Interviewer: The target is the sporulation transcriptional regulator SpoIIID from Eubacteriales: MEKHIHNRVLTICSYILETQATVRQAAGVFGISKSTVHKDLTDRLPSVNKELTCAVKLVLNYNKAECSSRGGKALRQKYIKQEA

The starting binder is a nanobody, numbered sequentially along its chain: QVQLVESGGGSVQPGESLRLSCQASGRNFERLTLAWYRQAPGKQRELVARILTNGLTYYGDSAWGRFTISRDNTRNTVYLQMTSLNVEDTAVYYCNGILPDYGNPGGHEEYWGRGTQVTVSS

Co-folded model of the target and the binder:
Amino acid sequence: MEKHIHNRVLTICSYILETQATVRQAAGVFGISKSTVHKDLTDRLPSVNKELTCAVKLVLNYNKAECSSRGGKALRQKYIKQEA
Amino acid sequence: QVQLVESGGGSVQPGESLRLSCQASGRNFERLTLAWYRQAPGKQRELVARILTNGLTYYGDSAWGRFTISRDNTRNTVYLQMTSLNVEDTAVYYCNGILPDYGNPGGHEEYWGRGTQVTVSS
């Protein structure tokens, strides 16, 4: 993995964990496409750090749940318990 | 509320260096994700550099390898050290801060400075 792409992947990850940003917000902040952000987080980040990948997925699922309904909150809590 | 004030802009010759500063006033500097943007006449504003609260940095393509962003939480200041400047770096440089809104995931407060002019000409 190219050094600048590796740095981009970690920086996007850190930004999302720090701010709870959506993929769309991160794409805007970093000046790249939503598909590039998605690829960085789903295809590239797992080869860098598995724990960070899990943490990012929890944040992104939480954001979707808050936009949708209360049912998403209950599902997220159940998922977290199964992983512990 | 956060207010951001840039300084250090000016006129320089190609190849020279310049350091920009952005002083933040108000609360929560340590919680801000900070950035420098720039806008040349007739062009869209573009990200130059970003620094997270944990110190991790990201650079846009135009800045990679030549510019360094840093922050000093004790002085509530973010810096952009620019080296190897060329005429294409001529722009108004803006300080940007984002304060996360943890009570509303995906929300945030965004703050902009008024900008400082950087002119690179022979």

How does it sit?

Designer: Every structure and binding change here is a computed prediction, not an observation. CDR2 lies against a target helix running through N7, T11, Y15 and E18. Framework L47 touches target F30, while CDR3 reaches target T19, Q20, Q25 and V29.

Interviewer: True or false: L52K is predicted to favor binding over the starting design.

Designer: False; it would disfavor binding. This CDR2 leucine rests on target T11, S14 and Y15, and lysine leaves no reliable pose. A charge probably suits that snug spot poorly.

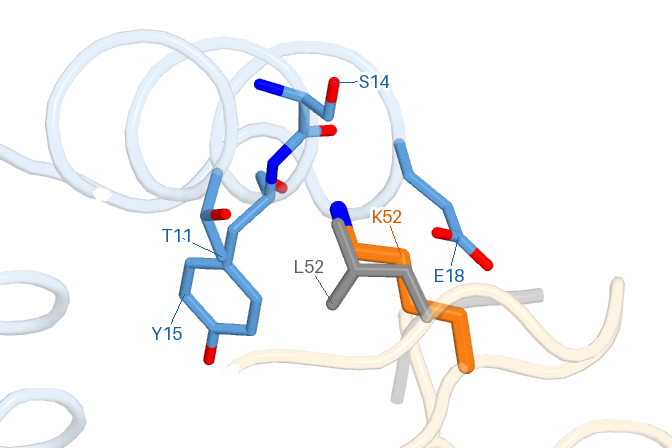
L52K beside target T11, S14, Y15 and E18, with the old side chain gray, the new orange and target residues blue. Dashes in these pictures mark polar contacts in a single prediction; the text counts only contacts that most of the models share.

Interviewer: Is P100V+G106T predicted to bind worse than the running best?

Designer: Yes, worse. In CDR3, P100 touches target T19, and G106's backbone hydrogen-bonds to target Q20 and Q25. The variant cannot be placed confidently; either mutation might reshape the loop.

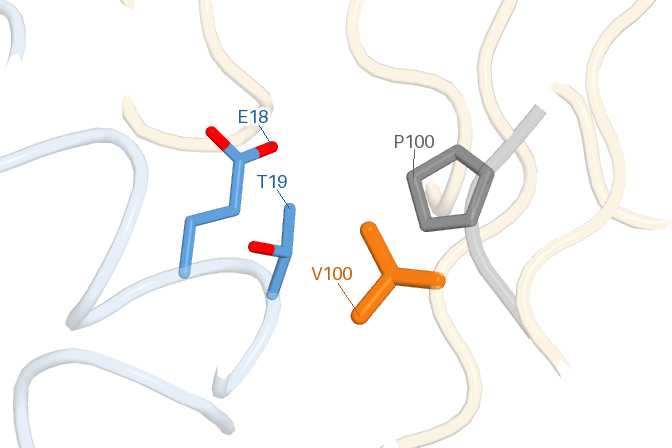
P100V near target E18 and T19.

Interviewer: What's the verdict on E30D?

Designer: Neutral, with predicted binding about unchanged. Neither acid makes lasting target contact from this CDR1 position, so we keep the starting design.

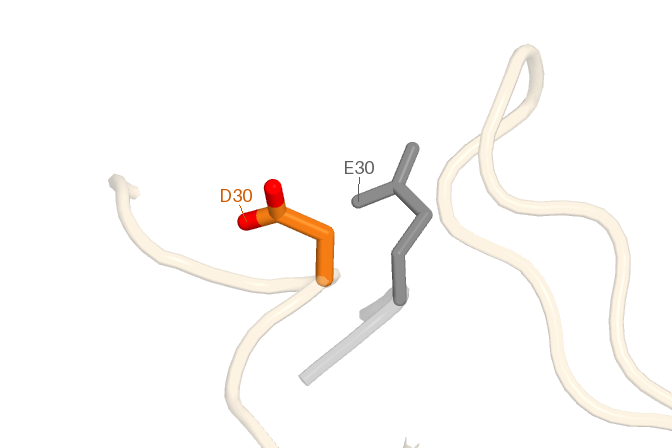
E30D, with no target residue close enough to draw.

Interviewer: Does T53K+Y58F retain less predicted affinity?

Designer: No, it holds more and becomes the running best. In CDR2, position 53 trades a hydrogen bond to target E18 for a salt bridge and also touches target E83. Position 58 keeps target R8 and F30 but loses T11, and binder T57 loses its bond to target N7. Charge pairing or shedding the hydroxyl could explain the gain.

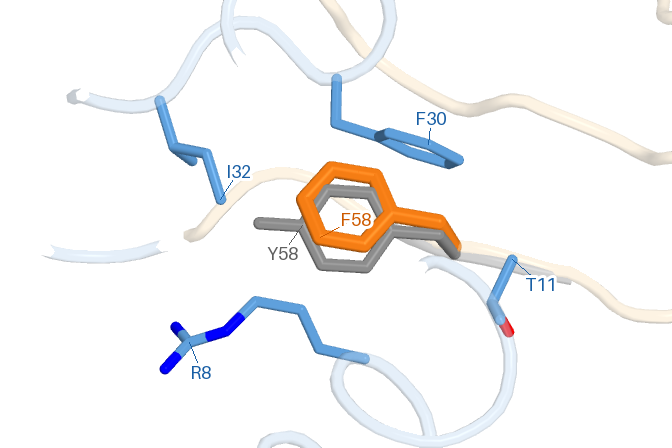
Y58F near target R8, T11, F30 and I32, with the old binder laid onto the new pose.

Interviewer: Should Y102F+P105Y bind worse than the running best?

Designer: Yes, the prediction is worse. In CDR3, F102 adds target E18 and Q20 to its E83 contact, while Y105 leaves target Q20 for Y62 and L60's backbone. CDR2 gains some contacts, though binder L56 loses target T11. The contacts don't readily explain the decline.

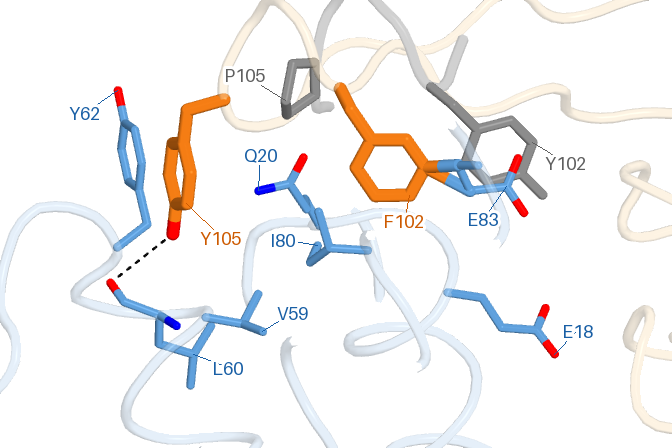
Y102F+P105Y amid target E18, Q20, L60, Y62 and E83.

Interviewer: Does P100V alone disrupt association?

Designer: Yes, severely, in the model. Proline sits against target T19, whereas valine yields no dependable pose. The ring may hold CDR3 in shape.

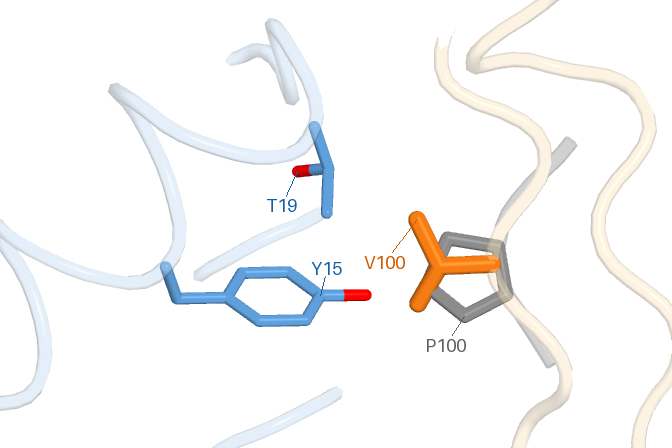
P100V near target Y15 and T19, laid onto the earlier design's pose.

Interviewer: True or false: R50F+K53H would favor binding.

Designer: False; predicted binding is far weaker. In CDR2, R50 hydrogen-bonds to target V29's backbone and lies against V29 and F30, while K53 pairs with target E18. Phenylalanine cannot donate that bond, histidine is mostly uncharged, and no convincing pose remains.

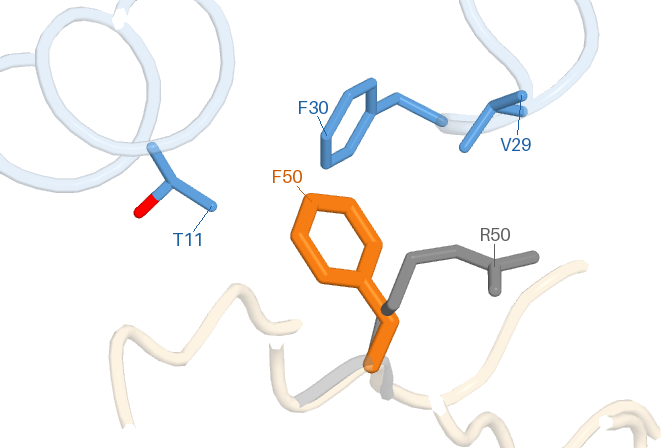
R50F near target T11, V29 and F30, laid onto the earlier design's pose.

Interviewer: Is Y102R+G107E worse at binding?

Designer: No, it's predicted to be far better, and both mutations carry forward. In CDR3, arginine keeps tyrosine's contact with target E83, and E107 grazes target Q25 where glycine had no stable contact. A positive charge near E83 plausibly helps, but neither mutation is tested alone.

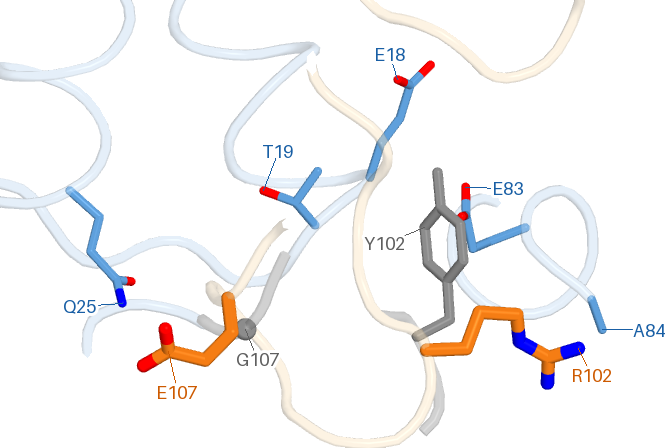
Y102R+G107E near target E18, T19, Q25 and E83.

Interviewer: What's the verdict on R50V+H108V?

Designer: Unfavorable, with much weaker predicted binding and no trustworthy pose. Valine cannot supply R50's hydrogen bond to target V29. CDR3's H108 only brushes target Y15 and V29, so I suspect position 50, without proof.

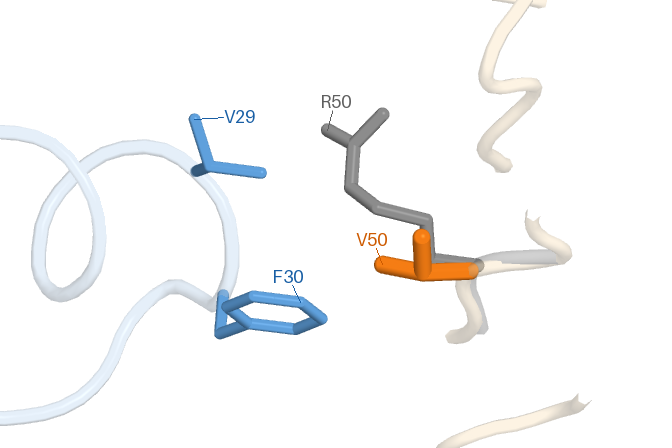
R50V near target V29 and F30, laid onto the earlier design's pose.

Interviewer: Does N54K+F58Y retain less affinity?

Designer: Yes, far less is predicted. CDR2's position 54 gives up a hydrogen bond to target S14 and merely skims target E18, K78 and Y79. Position 58 swaps target I32 for T11. New contacts form elsewhere, but perhaps cannot offset those losses.

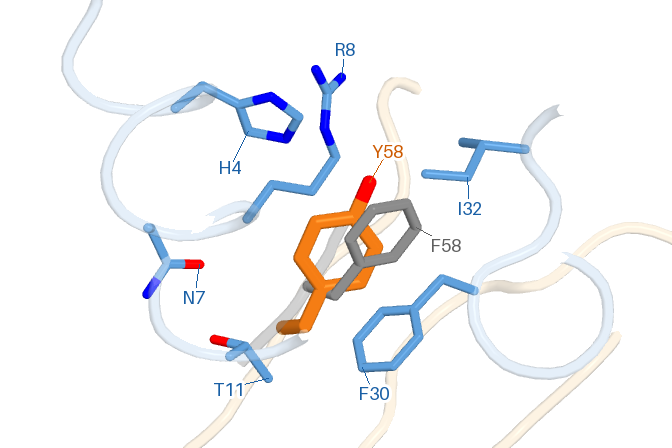
F58Y among target R8, T11, F30 and I32.

Interviewer: Should I98V bind worse than the running best?

Designer: Yes, far worse in the model. This CDR3 isoleucine leans on target V29, and with valine the pose becomes uncertain. One carbon fewer may leave a gap in the hydrophobic packing.

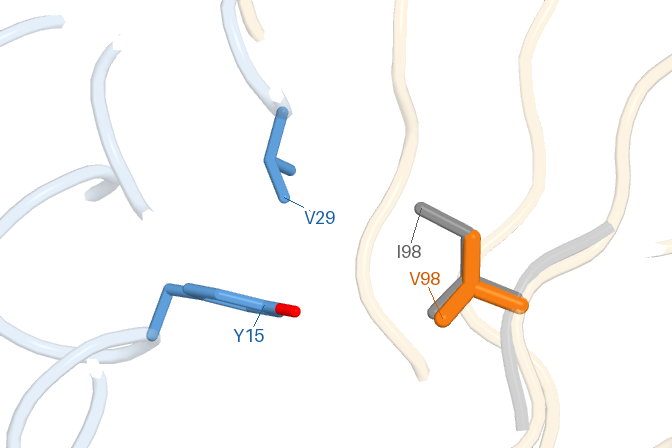
I98V near target Y15 and V29, laid onto the earlier design's pose.

Interviewer: Does R50M+G106K disrupt association?

Designer: Yes, it's predicted to do so badly, leaving no settled pose. Methionine is long but lacks arginine's hydrogen-bond donors for target V29. G106's backbone now bonds to target T19 and Q25, where lysine might crowd the fit.

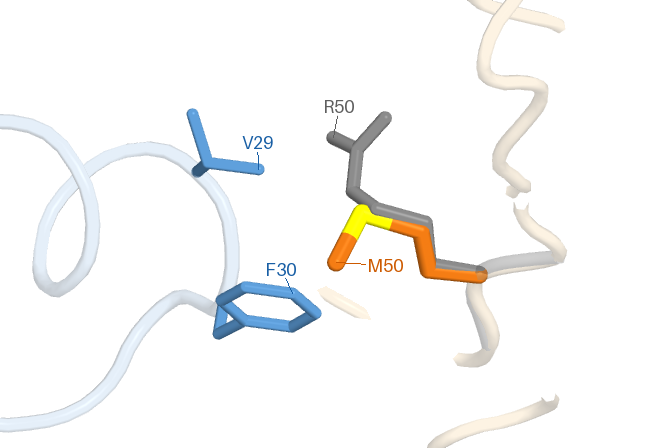
R50M near target V29 and F30, laid onto the earlier design's pose.

Interviewer: True or false: T33A would favor binding.

Designer: True, by prediction, making it the running best. The CDR1 threonine only grazes target Y15, and alanine has no persistent contact. Binder L52 gains target F30, so trimming may let neighbors settle closer.

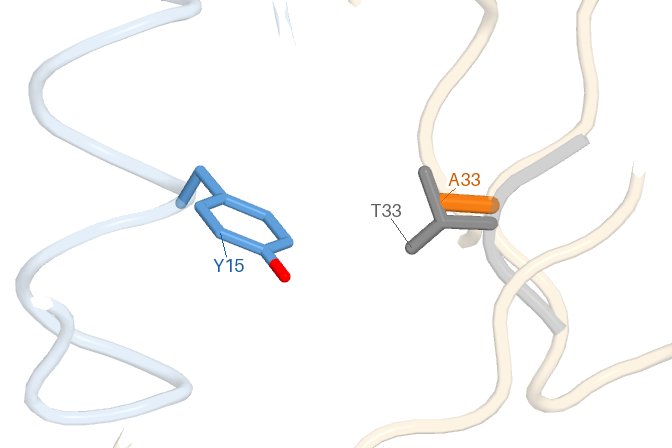
T33A beside target Y15.

Interviewer: Is F58Y+H108T worse at binding?

Designer: Yes, far worse computationally. Position 58 again exchanges target I32 for T11. Position 108 shifts its faint contact from target Y15 and V29 to T19, and binder I98 loses target Y15. The hydroxyl may be unwelcome near I32, though F58Y always comes with another mutation.

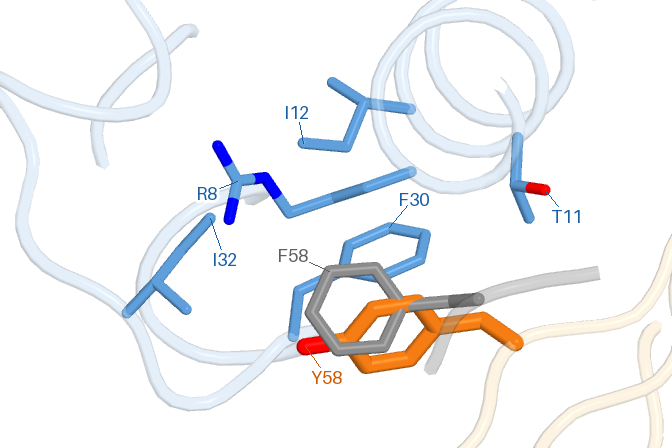
F58Y near target R8, T11, I12, F30 and I32.

Interviewer: What's the verdict on Y59W+G106Y?

Designer: Unfavorable: predicted binding falls sharply, and the placement is unreliable. CDR2's Y59 hardly reaches target H4, whereas G106 bonds closely to target T19 and Q25. A ring may not fit at 106, but the two effects aren't separated.

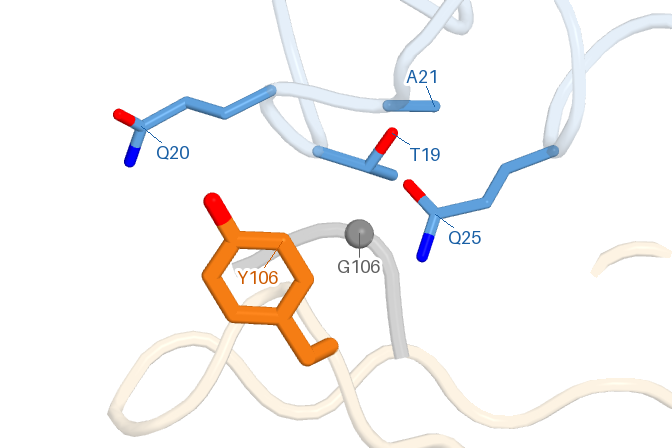
G106Y near target T19, Q20, A21 and Q25, laid onto the earlier design's pose.

Interviewer: Does R50F alone retain less affinity?

Designer: Yes, far less in the prediction, with no credible pose. Losing arginine is therefore enough by itself. Hydrophobic bulk apparently cannot replace its hydrogen bond to target V29, which also fits the valine and methionine variants.

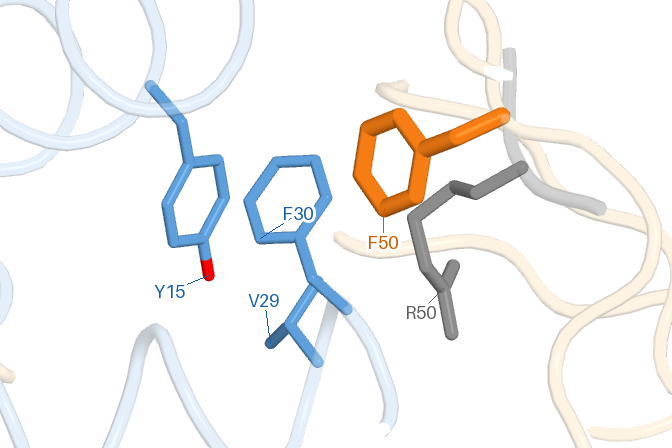
R50F near target Y15, V29 and F30.

Interviewer: Should L52F+I98V bind worse than the running best?

Designer: Yes, it's expected to bind far worse. L52 fits against target T11, Y15 and F30, and I98 against target Y15 and V29. The variant has no clear pose, but I98V is already damaging alone, so phenylalanine's share is unknown.

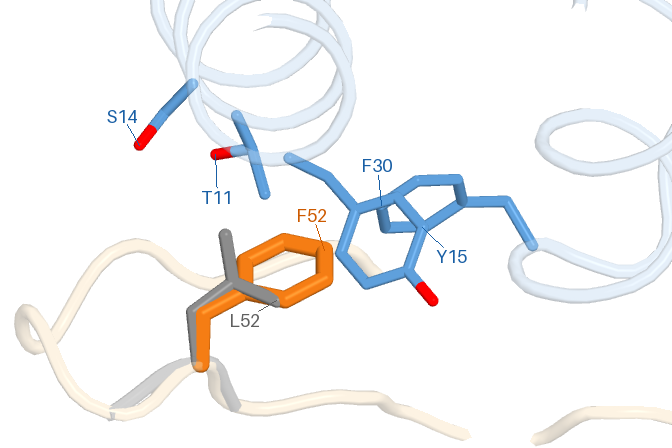
L52F near target T11, S14, Y15 and F30, laid onto the earlier design's pose.

Interviewer: Does K53V disrupt association?

Designer: Yes, predicted association suffers greatly. The salt bridge to target E18 disappears, valine scarcely reaches that residue, and the pose shifts. That suggests E18 needs a polar partner, preferably a positive one.

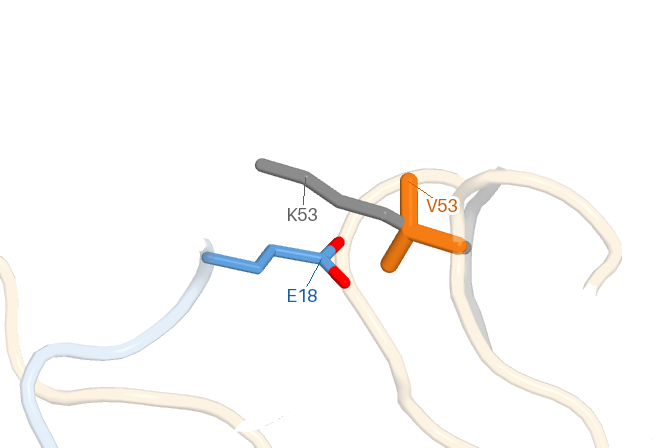
K53V beside target E18, with the old binder laid onto the new pose.

Interviewer: Which design is best overall?

Designer: T33A+T53K+Y58F+Y102R+G107E, predicted to bind far better than the start, with a confidently modelled interface: QVQLVESGGGSVQPGESLRLSCQASGRNFERLALAWYRQAPGKQRELVARILKNGLTFYGDSAWGRFTISRDNTRNTVYLQMTSLNVEDTAVYYCNGILPDRGNPGEHEEYWGRGTQVTVSS

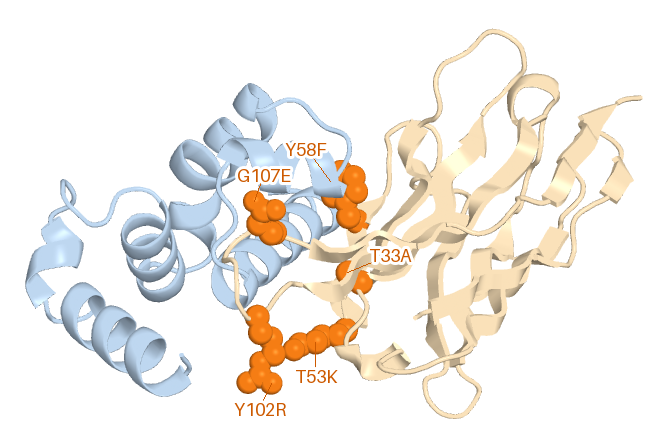
The final complex, target pale blue and binder pale orange, with side chains that differ from the start as orange spheres.

Interviewer: What does this target want from a binder?

Designer: The predictions favor close hydrophobic packing on target Y15, V29, F30 and I32, supplied by binder L47, L52, F58 and I98, with a small alanine at 33. They favor positive partners for the target's acids: K53 for E18, and R102, which forms a salt bridge with E83 in the final model. Binder R50 should keep its hydrogen bond to target V29's backbone, and P100 its place against target T19.

They disfavor nonpolar replacements at binder positions 50 and 53, lysine at 52, and valine at 98 or 100. On evidence from paired mutations only, they also favor keeping N54 for target S14, phenylalanine over tyrosine at 58, and glycine at 106, whose backbone bonds to target T19 and Q25.